# Redesigning a minibinder against a beta-barrel assembly-enhancing protease

The starting design was a 77-residue minibinder whose two helices, joined by an acidic loop, lay against a largely helical surface of a Flavobacteriales beta-barrel assembly-enhancing protease.

Target sequence (possibly a single domain): MKKHLLILTLAATSLQFFSAQDKKMAEECMQKADYKCAEEQYTKLADKEQIQKYQSEYFNNLGTAQRRLGKIPASFKSYESALKSNPLSAAVYANLGSLHNQKGNKTKALDYLNKGLQIDEENIEMYLTRSKVYENLGKKDLAEKDLNQILSFAPDNIFARTGLANLKKRNGDLEGSLKDYNQLLSEKPESLLYNGRADVYLKLKKHKEALADVNKAISIDPKFSTSYVTKAMILFDTAKDKEACASLDKAVATGYEKGALTDQYAKCVKK

Starting binder: MKKSKKKKIKKEIKEVKKEIKKAKEILYKKFIRFFDSDDDDDDDDDNDDFESFMNAFDTLRMLKKRLEELEKELAKE

In silico complex, binder last:
Amino acid sequence: MKKHLLILTLAATSLQFFSAQDKKMAEECMQKADYKCAEEQYTKLADKEQIQKYQSEYFNNLGTAQRRLGKIPASFKSYESALKSNPLSAAVYANLGSLHNQKGNKTKALDYLNKGLQIDEENIEMYLTRSKVYENLGKKDLAEKDLNQILSFAPDNIFARTGLANLKKRNGDLEGSLKDYNQLLSEKPESLLYNGRADVYLKLKKHKEALADVNKAISIDPKFSTSYVTKAMILFDTAKDKEACASLDKAVATGYEKGALTDQYAKCVKK
Amino acid sequence: MKKSKKKKIKKEIKEVKKEIKKAKEILYKKFIRFFDSDDDDDDDDDNDDFESFMNAFDTLRMLKKRLEELEKELAKE
């Protein structure tokens, strides 16, 4: 009996070590955004895995890699396999919710996010996602409720506090949004918060204040590419188009996706 | 635990903390684009912003998990 148990224990330990090395390789592919590698590795891991909890994780990561590769039908199939392997995986519900939102299926997105949040009641990512889905559906009170829910268990969460300030801005409560940013900045003089307040000032047509804040954001973090887009918008709004276009170039040079600026660069055409 | 193994773990912790700082800034950039995106168009531009935000969130989550494992390993000494 002890000799048979030792033999089984040694075999299980060897298999567990081999699986751990394969898992590490797959995780490194994902971290490097090498999604073709990640797809190959997670396919192999899911095929070999006997434990449903771990198999669900591998199918879930496979679905994400396939999604990043643009293989949307395969991504759905992999996420659904992940859910079959573990029906209580909040991560799988989150990914199905986000994929349905990506495809415009907002009712299904909400259904999956609701289930995921029943399982993982403190999942910040899912609350942020559901808040955005609610806002896009015009359900602004529910969007705000989700952001406040994050703050109930993570009161210093910068995404939730910034999201509330931004939600007020988009809903036309510019003074409430300004008040929120003033409070945020009194606690944390962060580049992202100065940039956010600059955008509120821009919407208030307070261009001097907007420019001062965006220049402060750039001073704190010269590689924060979004700040150069905000500056460009302020400069366009004050008819300084040449300077605005130079700021757009700086945004791209510091990592902002140029394809996302097509409308802004259209204002840089001479005429 | 060998002295050389402990030194390697401390070095990796330092590198992971650097990557976490980078990932947090990337995440915030993607969050702003995602949260400000306009969903009243019929095209898929909003989907690209959301996917970019999710990818950045996943990267940060994986780096934090890796840091936790390294810190647990160091504490075993």

On binder helix 1, Leu27, Tyr28 and Phe31 gathered around target Phe159, while Phe35 rested on target Leu147, Gly163 and Asn166. The loop made polar contacts, and helix 2 passed over target Arg67, Arg68 and Glu125.

Every structure and binding effect here is a prediction model's presumably sensible estimate, not a measurement. Each candidate was made from the best design so far, called the parent.

## Candidate 1

Glu25→Ser/Leu27→Tyr/Phe35→Asp came out behind in the prediction. The model could not place this helix 1 variant reliably. Glu25 had made no lasting contact, whereas Leu27 had touched target Phe159 and Phe35 target Leu147. Putting a charge against that nonpolar leucine was a plausible cause, though not an isolated one.

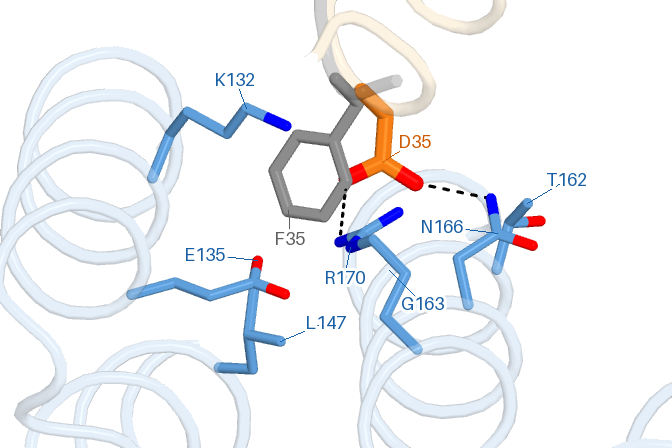
Phe35→Asp, with the old side chain gray, the new one orange, and target residues including Leu147, Gly163 and Asn166 blue. In every panel, a dashed line is a polar contact in that particular model; a bond that most other predictions lack is treated as absent in the text.

## Candidate 2

Glu25→Lys/Arg61→Asn left the prediction about level, and the parent was kept. Position 25 stayed off the interface. On helix 2, asparagine gave up Arg61's salt bridge to target Glu125, suggesting that this ion pair contributed little.

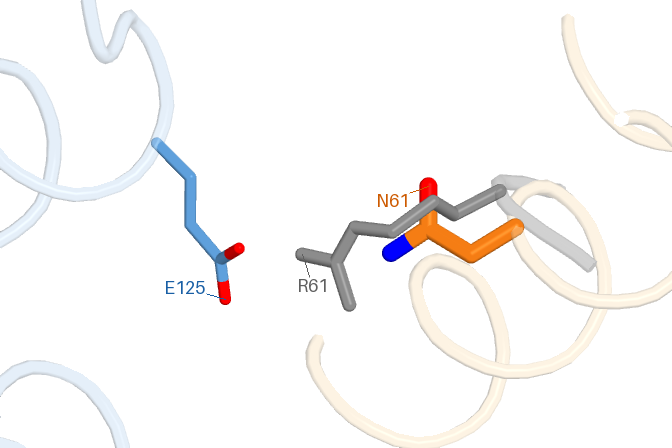
Arg61→Asn beside target Glu125.

## Candidate 3

Phe35→Lys/Asp36→Phe made binding less likely, by the model, and yielded no dependable pose. The end of helix 1 lost both its ring against target Leu147 and Asp36's salt bridge to target Lys169. Either loss could have mattered, and the new lysine may also have been repelled by this basic neighborhood.

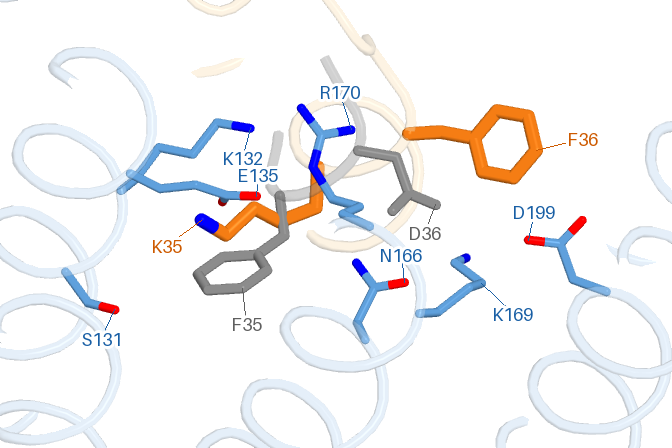
Phe35→Lys/Asp36→Phe laid onto the parent's pose, near target Lys132, Lys169 and Arg170.

## Candidate 4

With Arg33→Phe/Lys65→Gln, predicted binding was essentially unchanged, so neither mutation was retained. Position 33, on helix 1, shifted its packing from target Tyr256 to target Thr226. On helix 2, glutamine removed a positive charge near target Lys23, but this relief brought no evident net benefit.

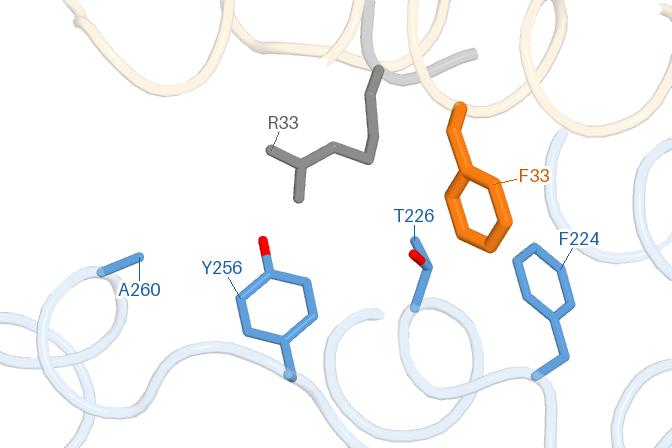
Arg33→Phe with target Thr226 and Tyr256.

## Candidate 5

Phe31→His/Glu51→Lys/Arg61→Met fell behind in the prediction, and its placement was uncertain. Histidine was probably a poorer partner for target Leu128 and Phe159, which Phe31 had covered. On helix 2, Lys51 reversed a charge that had paired with target Arg68. Both were likelier causes than the loss of Arg61, which candidate 2 had tolerated.

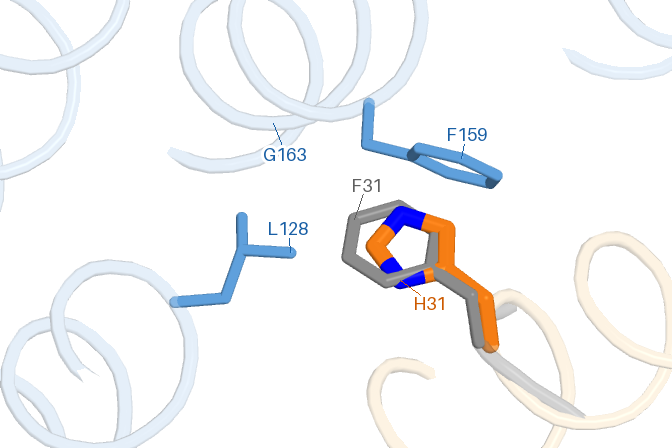
Phe31→His superimposed on the parent's pose, with target Leu128, Phe159 and Gly163.

## Candidate 6

The model rated Leu27→Lys/Ile32→Thr/Glu51→Tyr less likely to bind and found no convincing arrangement for it. Helix 1 became more polar where Leu27 had met target Phe159 and Ile32 had grazed target Thr162. Neutral Tyr51 could not preserve the salt bridge to target Arg68. These possible costs could not be separated.

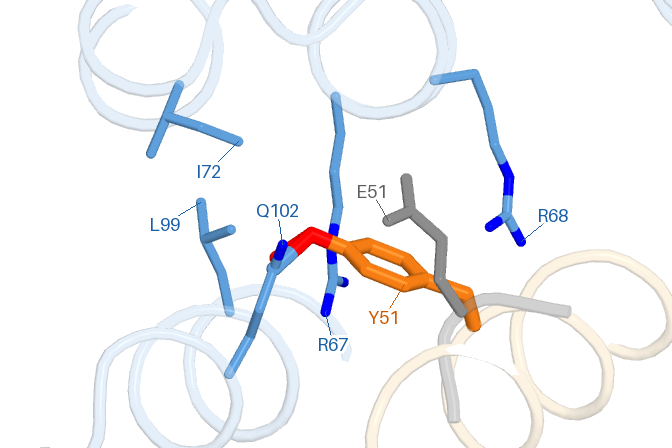
Glu51→Tyr near target Arg67, Arg68 and Gln102.

## Candidate 7

Asp39→Gln/Met54→Lys came out ahead in the prediction and became the parent. On helix 2, Met54 had lain against target Ser98 and Glu125. Lysine kept the serine contact, formed a salt bridge with the glutamate and hydrogen-bonded to target Asn95.

In the loop, Gln39 lost the aspartate's salt bridge to target Lys106 and hydrogen bond to target Asn136. The gain therefore probably arose from matching lysine to a polar, acidic site, although it was not tested alone.

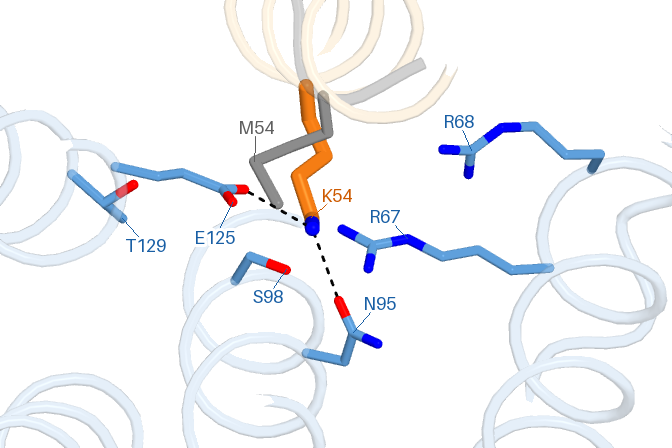
Met54→Lys among target Asn95, Ser98 and Glu125.

## Candidate 8

Leu27→Ile/Tyr28→Phe/Phe35→Trp trailed the new parent in the prediction. Ile27 still met target Phe159, but Phe28 kept target Ile158 while losing target Phe159 and Leu192. Trp35 spread onto target Ser131, Lys132 and Asn166. Its larger ring may have shifted helix 1, gaining local contact at the expense of packing elsewhere.

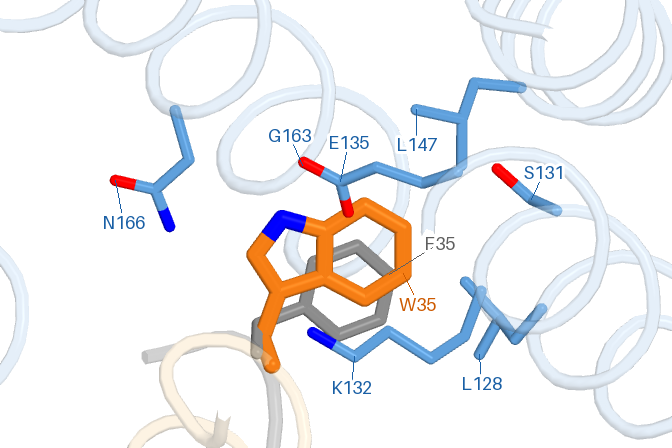
Phe35→Trp with target Ser131, Lys132, Leu147 and Asn166.

## Candidate 9

Tyr28→Phe/Asp38→Pro was more likely to bind, by the model, and both mutations were carried forward. This time Phe28 kept the tyrosine's contacts with target Ile158, Phe159 and Leu192 and added target Leu193. Removing a hydroxyl plausibly suited this hydrophobic patch. Pro38, like the aspartate, had no persistent partner, but may have stiffened the loop.

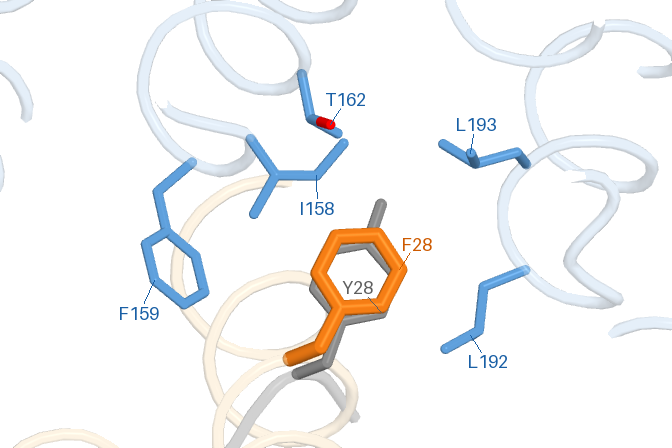
Tyr28→Phe among target Ile158, Phe159, Leu192 and Leu193.

## Candidate 10

The prediction put Asp36→Asn/Phe57→Trp/Asp58→Ile behind the parent. Position 36 traded salt bridges with target Lys169 and Arg170 for a hydrogen bond to the arginine. On helix 2, Ile58 lost the salt bridge to target Arg68, while Trp57 extended from target Glu125 onto target Ile124 and Phe159. The lost charge pairing may have outweighed the extra packing.

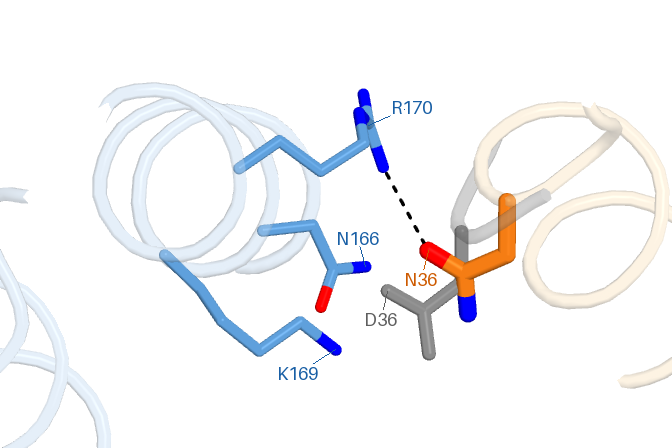
Asp36→Asn beside target Asn166, Lys169 and Arg170.

## Candidate 11

Ser37→Ala/Glu51→Arg/Lys54→Tyr was far less likely to bind, by the model, which could not settle on a pose. Arg51 presumably faced repulsion from target Arg67 and Arg68, the glutamate's former partners. Tyr54 removed the charge paired with target Glu125. Loop residue Ser37 had made a backbone hydrogen bond to target Lys132, which alanine could in principle retain.

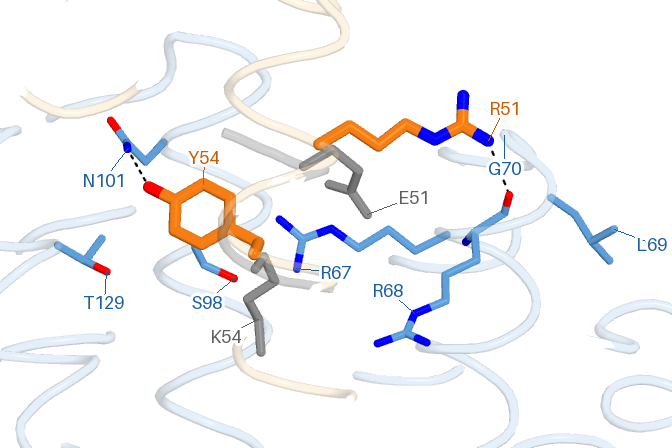
Glu51→Arg/Lys54→Tyr with target Arg67, Arg68 and Ser98.

## Candidate 12

Ile26→Thr/Phe34→Tyr/Glu69→Asn moved ahead in the prediction and replaced the parent. On helix 1, Tyr34 preserved the ring's packing against target Lys132 and added a hydrogen bond to target Asn101. Helical positions 26 and 69 made no stable contact before or after, so the new hydroxyl was the likeliest contributor.

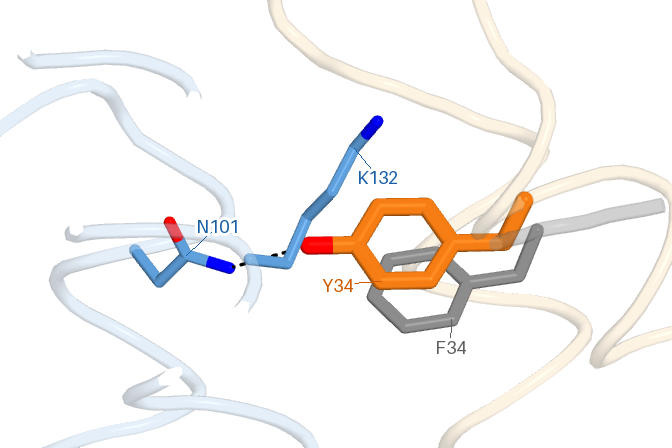
Phe34→Tyr with target Asn101 and Lys132.

## Candidate 13

Ser37→Ile/Asp43→Glu lowered the modelled likelihood of binding. Ile37 lost the backbone hydrogen bond to target Lys132, perhaps because its branched side chain altered the loop's shape. Farther along the loop, Glu43 lost the aspartate's faint contacts with target Gly104 and Lys106.

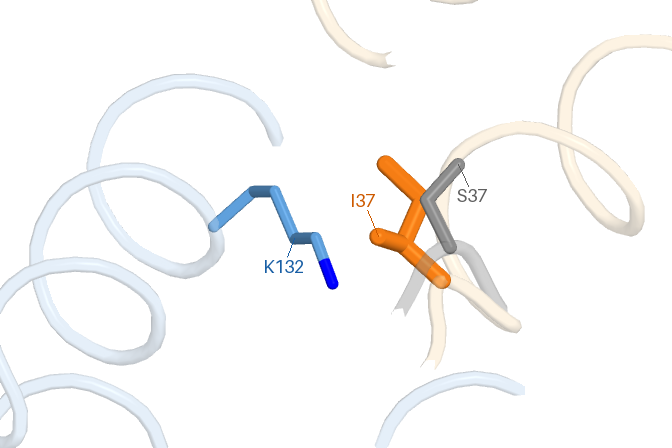
Ser37→Ile next to target Lys132.

## Candidate 14

Phe35→Ile/Asp46→Gln finished behind in the prediction. Ile35 leaned on target Thr162 and Asn166, leaving target Leu147 and Gly163, where the ring had rested. Loop position 46 exchanged a salt bridge with target Lys103 for a hydrogen bond to target Asn136. Binder Tyr34 also lost its bond to target Asn101, so several causes were possible.

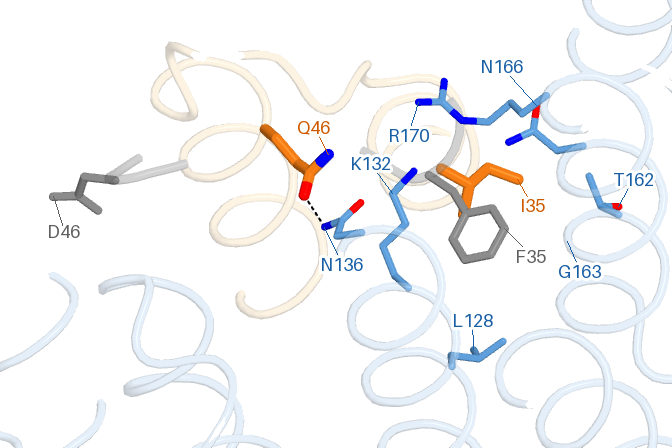
Phe35→Ile/Asp46→Gln with target Lys132, Asn136, Thr162 and Asn166.

## Candidate 15

By the model, Asp43→Glu/Phe57→Ile/Lys65→Leu was more likely to bind, and all three mutations were kept. Glu43 brushed a longer stretch of the target, from Lys103 to Thr107. Ile57 stayed against target Glu125, and Leu65 newly grazed target Gln31.

Elsewhere, binder Asp40 gained a backbone hydrogen bond to target Lys106, and binder Asp36 traded its salt bridge with target Lys169 for a hydrogen bond to target Asn166. These small shifts did not clearly explain the gain.

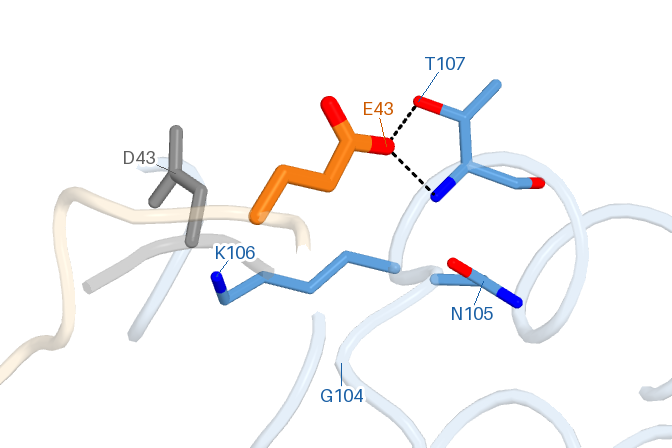
Asp43→Glu alongside target Gly104, Asn105, Lys106 and Thr107.

## The final design and the target's preferences

Candidate 15 was the best overall, far ahead of the starting design in the prediction. It carried Ile26→Thr/Tyr28→Phe/Phe34→Tyr/Asp38→Pro/Asp39→Gln/Asp43→Glu/Met54→Lys/Phe57→Ile/Lys65→Leu/Glu69→Asn.

Final binder: MKKSKKKKIKKEIKEVKKEIKKAKETLFKKFIRYFDSPQDDDEDDDNDDFESFKNAIDTLRMLKLRLENLEKELAKE

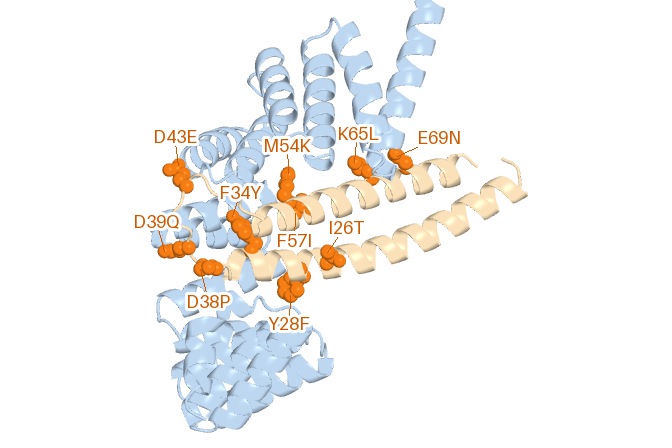
The final complex, with the target pale blue, the binder pale orange and side chains that differ from the start as orange spheres.

Because mutations always came in groups, preferences at single positions remained inferences. On helix 1, the predictions favored an aromatic face: Phe28 and Phe31, with Leu27, around target Phe159; Tyr34 reaching target Asn101; and Phe35 against target Gly163. Every candidate that replaced Phe35, whether with a charged, larger or branched residue, fell behind.

Elsewhere, they favored polar complementarity: Lys54 for target Glu125 and Asn95, a small Ser37 beside target Lys132, and acidic residues at binder positions 36, 46, 51 and 58, near the target's lysines and arginines. They disfavored designs that put charge on the hydrophobic face, neutralized or reversed those acids, or added bulk at the expense of existing contacts.